Biochemist: The target is bacterial serine acetyltransferase: MRLHSPELLWQWSRDLLRRGWKLPARIVKTVNFTLHKCLLPAEAEVGEGVILEHYALGIVMHPQVRIGKRCRIYHHVTLAAETWIGSPHFITLEDDVTIGAHCIVVARPNTPLTVGQKSVLGAGSVLTKSIPPFEIWAGNPARKIGNVSHPS

The starting minibinder is: GKDDEKVEKIIEGVAKVIIRVVRKKIKKDKKKGGKDDEDKKELKKALKELEKEVKKLEKKAKKDPKDKKIKELIEVLKILIEILKAIIKKL

Modelled complex:
Amino acid sequence: MRLHSPELLWQWSRDLLRRGWKLPARIVKTVNFTLHKCLLPAEAEVGEGVILEHYALGIVMHPQVRIGKRCRIYHHVTLAAETWIGSPHFITLEDDVTIGAHCIVVARPNTPLTVGQKSVLGAGSVLTKSIPPFEIWAGNPARKIGNVSHPS
Amino acid sequence: GKDDEKVEKIIEGVAKVIIRVVRKKIKKDKKKGGKDDEDKKELKKALKELEKEVKKLEKKAKKDPKDKKIKELIEVLKILIEILKAIIKKL
């Protein structure tokens, strides 16, 4: 993990916030925005091995986001939840999810949205509904276009 | 305790400098860059203050190696030191 990468700065901001260091967490988030042009919330839950492609350029996320292990999120992805911080409503990316470049994931007001494990959202898509595991979705609005090959 | 309170005040002072310089940099990127040397000096002063405080806390941690609060304070300050170094390098 590179020093001052968007992933490392995001991790620091989350660690600081969990320890109750709100102002330092906000500073790290602001620096991440200044250096990499990404808005990554310290409130998010993020699993190990998450990759933000192309230095997270243009990625914007609402604080009510949960990201599983080994997810890959490309540049210019928006994860927009229409809810408040501390609500039970999350955008959840389960383990091994891929979100292609320039996708917009928009949860309906006060409604959770889950992208199931190993599913793929194709570049340029607008997603407003949950995706079951092992599926490939694309388009605006996004719809199922195939299945991810499941290990046999 | 007294160490927590001192560290929080130092963090607030450093935060004011970082936020002011970062916001000033954003405005100057829209017009033109100027006085980057003065901003570097302010950031370097903040960096030296943080490094001094880390040294003091490291000495206290040696005297009480099981004090997890002192270790946590050191970790927070070291993150801010890395942030300051990154900002200074970019200026």

Structural biologist: All structures and outcomes here come from comparing predicted interfaces, not from measurement.

Biochemist: The first round puts threonine in place of the binder's Ile11. What happens?

Structural biologist: The starting design has no reliable placement on the target, so Ile11's contacts are unknown. The variant is expected to be a weaker binder. It cannot be placed either, which leaves the result unexplained.

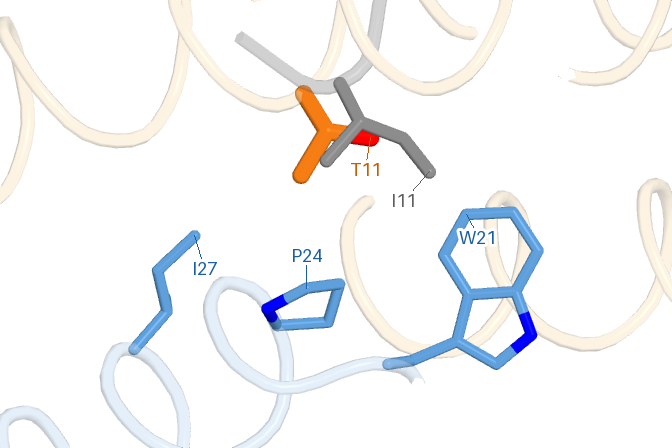
Threonine (orange) in place of Ile11 (gray), with the target's Trp21, Pro24 and Ile27 in blue. In every panel, a dashed line is a polar contact in that particular model; the text follows the consensus of the predictions, so the two can differ.

Biochemist: And tryptophan in place of Glu72, in the binder's third helix?

Structural biologist: Glu72's partners are equally uncertain. Expect a weaker binder, still with no dependable pose to interpret. The starting design remains the incumbent, the best so far.

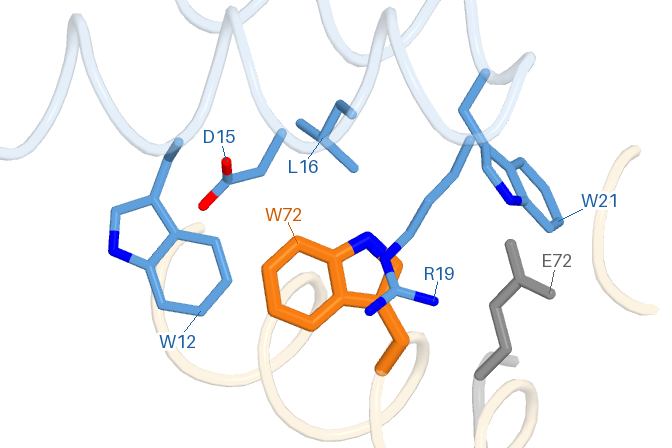
Tryptophan in place of Glu72, with target residues including Arg19 and Trp21.

Biochemist: What about phenylalanine in place of Ile87, further along that helix?

Structural biologist: Ile87 has no trustworthy contacts either. This variant is expected to be a far stronger binder and becomes the incumbent. The complex now has a well-defined pose, with Phe87 against the target's Val31 and Thr34. The larger ring probably covers that patch well enough to anchor the helix.

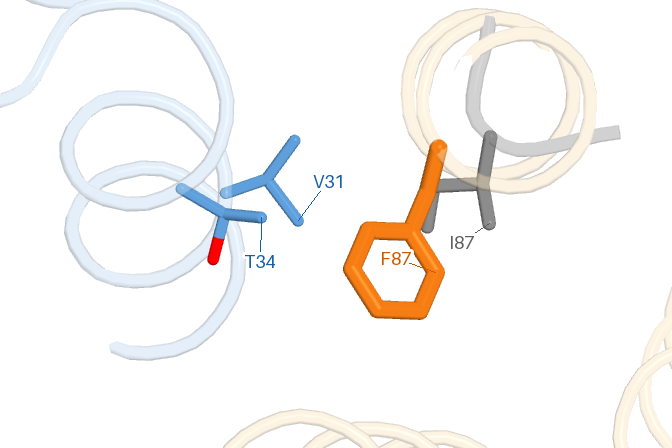
Phenylalanine in place of Ile87, with the target's Val31 and Thr34.

Biochemist: Keeping Phe87, what does leucine in place of Val22 do?

Structural biologist: Val22, in the binder's first helix, only grazes the target's Thr30 and Thr34. A much weaker binder is expected. Leucine makes no better contact, while Phe87 loses Val31, and Glu72 loses its salt bridge to target Arg19 and its packing against Trp21. The added bulk may shift the whole binder.

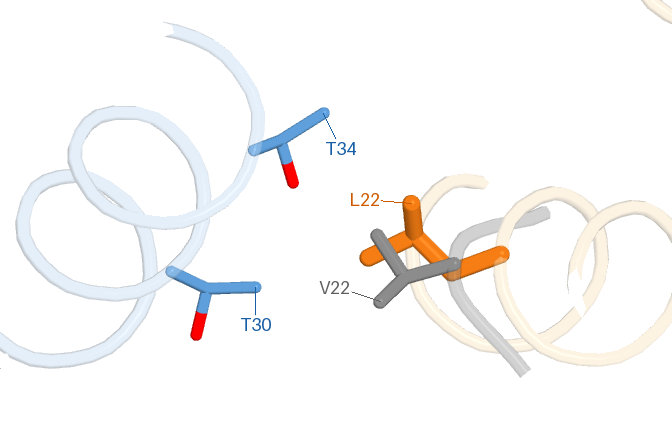
Leucine in place of Val22, with the target's Thr30 and Thr34.

Biochemist: How about arginine in place of Glu72?

Structural biologist: In the incumbent, Glu72 pairs with the target's Arg19 and both hydrogen-bonds to and rests against Trp21. The mutant is expected to be a far weaker binder. Its placement becomes uncertain, plausibly because a positive charge now faces Arg19 and the hydrogen-bond acceptor is gone.

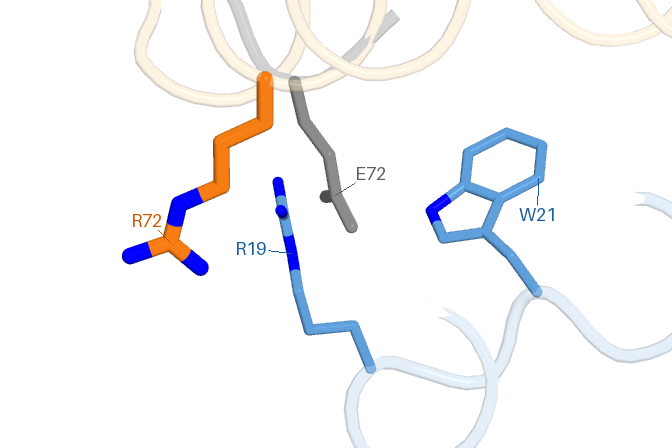
Arginine in place of Glu72, overlaid on the incumbent's pose, with the target's Arg19 and Trp21.

Biochemist: And lysine in place of Ala15, in the first helix?

Structural biologist: Ala15 nestles against the target's Leu23 and Ile27. Here the expectation is a much weaker binder. Lysine keeps those contacts but brings its charge near target Arg26, and Phe87 slips off Val31. Crowding is a likely cause, perhaps compounded by repulsion.

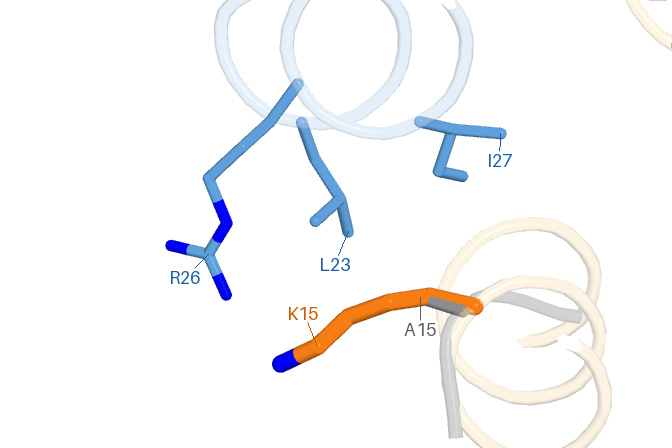
Lysine in place of Ala15, with the target's Leu23, Arg26 and Ile27.

Biochemist: What comes of leucine in place of Glu82?

Structural biologist: Glu82, in the third helix, lies against the target's Trp12. Leucine is expected to make a weaker binder. It also touches Trp12, so the contacts don't explain the decline.

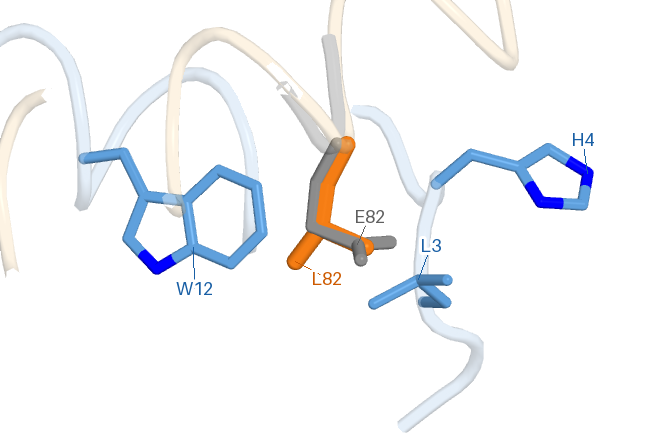
Leucine in place of Glu82, with the target's Leu3, His4 and Trp12.

Biochemist: And phenylalanine in place of Glu75, on the same helix?

Structural biologist: Glu75 forms a salt bridge with the target's Arg19. The variant is expected to be a stronger binder, so Phe75 joins Phe87 in the incumbent. The ring now lies against Arg19. Aromatic rings suit arginine's flat, charged end, and with Glu72 already supplying an acid, packing may be worth more than another salt bridge.

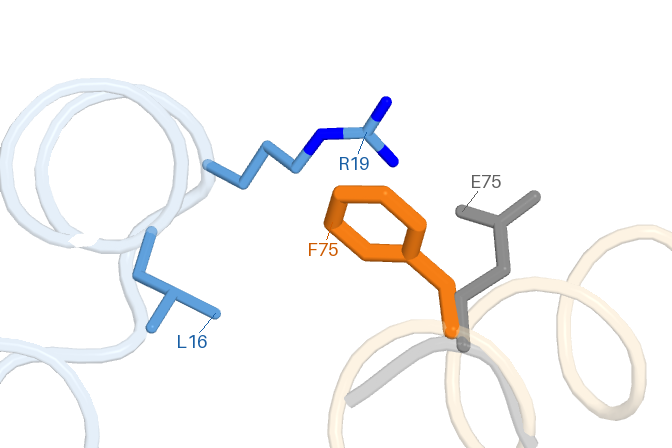
Phenylalanine in place of Glu75, with the target's Leu16 and Arg19.

Biochemist: What about arginine in place of the binder's Lys16?

Structural biologist: That first-helix lysine has no consistent contact with the target. Predicted binding is essentially unchanged, so the incumbent stays. Arginine keeps the charge and finds no partner either, which presumably explains it.

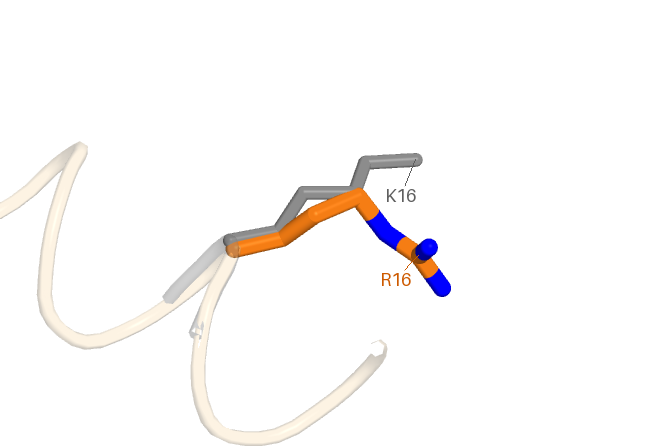
Arginine in place of Lys16, with no target residue near enough to draw.

Biochemist: How does methionine in place of Ile83 fare?

Structural biologist: Ile83 reaches from the third helix into the target's Leu9, Trp12, Val28 and Val31. A weaker binder is expected. Methionine retains only Trp12 and Val31, and binder Leu80 loses target Ile27. A flexible, unbranched chain seems to fill this hydrophobic hollow less well.

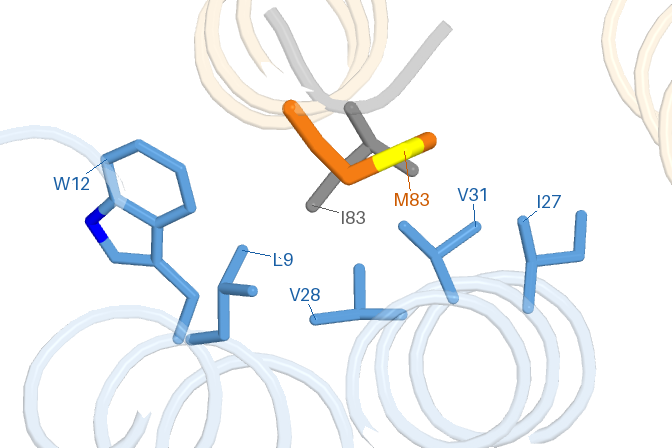
Methionine in place of Ile83, with the target's Leu9, Trp12, Ile27, Val28 and Val31.

Biochemist: And methionine in place of Ile19?

Structural biologist: Ile19, in the first helix, makes no lasting contact with the target. This design is expected to be a stronger binder and takes over as incumbent. Met19 lies against the target's Arg26 and Thr30, probably because its longer chain spans a gap that isoleucine cannot.

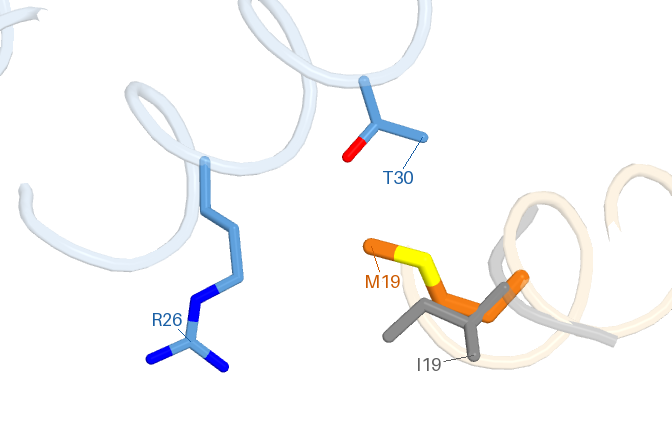
Methionine in place of Ile19, with the target's Arg26 and Thr30.

Biochemist: With Met19 carried forward, what does alanine in place of Val76 do?

Structural biologist: Val76, in the third helix, sits among the target's Leu16, Trp21 and Pro24. Expect a far weaker binder. No reliable pose remains, suggesting that alanine leaves a cavity where the interface needs hydrophobic filling.

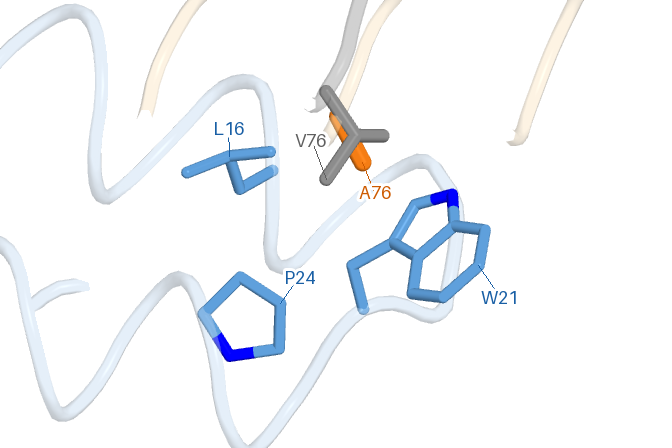
Alanine in place of Val76, with the target's Leu16, Trp21 and Pro24.

Biochemist: What about methionine in place of Ala15?

Structural biologist: Ala15 still meets the target's Leu23 and Ile27. The mutation is expected to give a much weaker binder, and the complex can no longer be modelled with confidence. Since uncharged methionine suffers as lysine does, size is probably the shared problem.

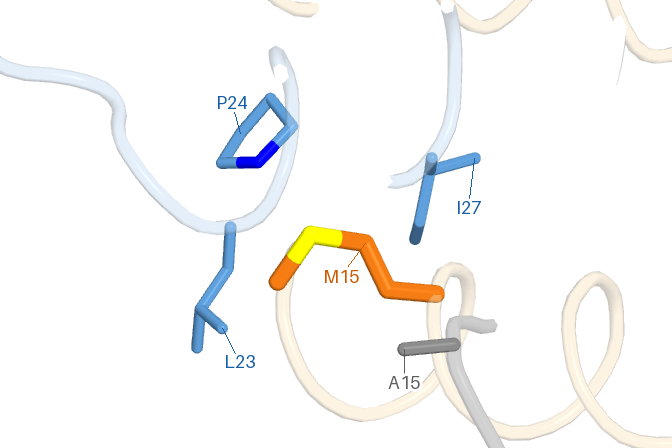
Methionine in place of Ala15, with the target's Leu23, Pro24 and Ile27.

Biochemist: And methionine in place of Ile83, now alongside Met19?

Structural biologist: Ile83 again contacts the target's Leu9, Trp12, Val28 and Val31. This time a far weaker binder is expected. Methionine misses Val28, and although Phe87 gains target Leu35, the binder's Ile18, Met19 and Leu80 lose Val31, Arg26 and Ile27 respectively. Isoleucine's shape apparently helps seat both helices.

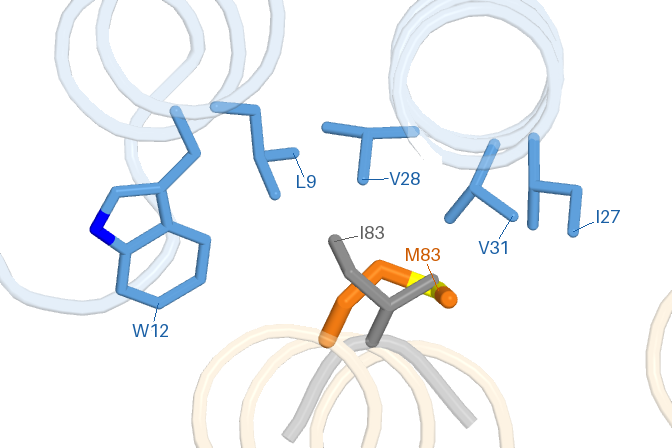
Methionine in place of Ile83, with target residues including Leu9, Trp12, Val28 and Val31.

Biochemist: How does leucine in place of Val22 do in this incumbent?

Structural biologist: Val22 still just brushes the target's Thr30 and Thr34. The result is expected to be a much weaker binder. Leucine settles against Thr30, and the binder's Glu8 and Ile18 gain Trp21 and Ile27 respectively. However, Ile11 loses target Leu23 and Pro24, Ile18 loses Val31, and binder Arg23 approaches the like-charged target Arg26. The first helix seems to shift to accommodate leucine.

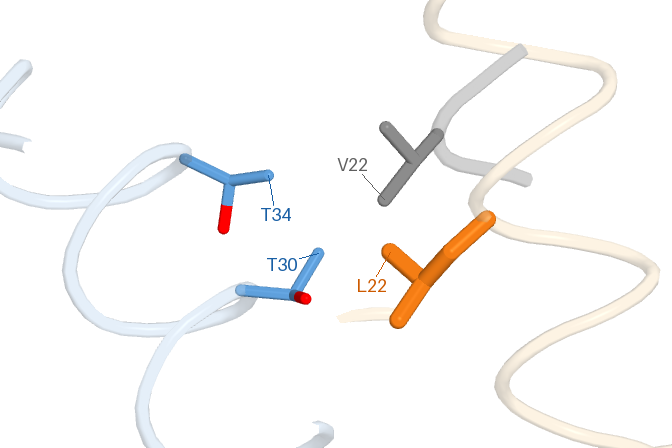
Leucine in place of Val22, beside the target's Thr30 and Thr34.

Biochemist: And leucine in place of Ile11?

Structural biologist: Ile11, in the first helix, contacts the target's Trp21, Leu23 and Pro24. A far weaker binder is expected. Leucine loses Leu23 and binder Leu80 loses Pro24, though Glu72 adds packing against Arg19. With threonine also unfavorable earlier, this site probably needs both isoleucine's shape and its hydrophobicity.

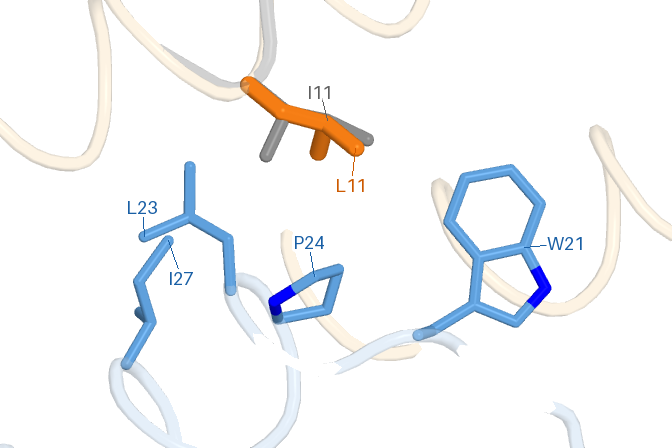
Leucine in place of Ile11, with the target's Trp21, Leu23, Pro24 and Ile27.

Biochemist: Which design comes out best?

Structural biologist: The one carrying Met19, Phe75 and Phe87, expected to be a far stronger binder than the start: GKDDEKVEKIIEGVAKVIMRVVRKKIKKDKKKGGKDDEDKKELKKALKELEKEVKKLEKKAKKDPKDKKIKELIFVLKILIEILKAFIKKL

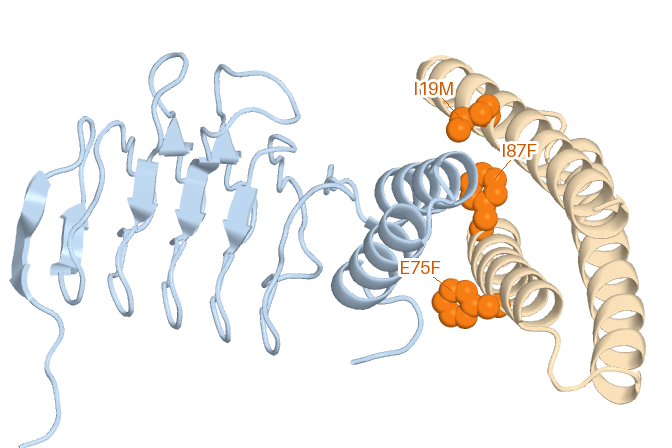
The final complex, with the target pale blue, the binder pale orange, and Met19, Phe75 and Phe87 as orange spheres.

Biochemist: So what does this target want from a binder?

Structural biologist: The predictions favor two helices presenting a closely fitted, mostly hydrophobic face. On the binder's third helix, branched Val76 and Ile83 fill nonpolar hollows, supported by Leu73, Ile79 and Leu80, whose roles are untested. An aromatic ring at 87, against the target's Val31 and Thr34, brings the largest predicted gain. Around target Arg19, the preferred pairing is an acid at 72, which also hydrogen-bonds to Trp21, and a ring at 75.

On the first helix, they favor isoleucine at 11, tiny alanine at 15, methionine at 19 to reach the target's Arg26 and Thr30, and compact valine at 22. They argue against adding bulk at 15 or 22, shrinking 76, giving up the acid at 72, putting leucine at 82, or swapping the isoleucines at 11 and 83, even for hydrophobic residues of similar size.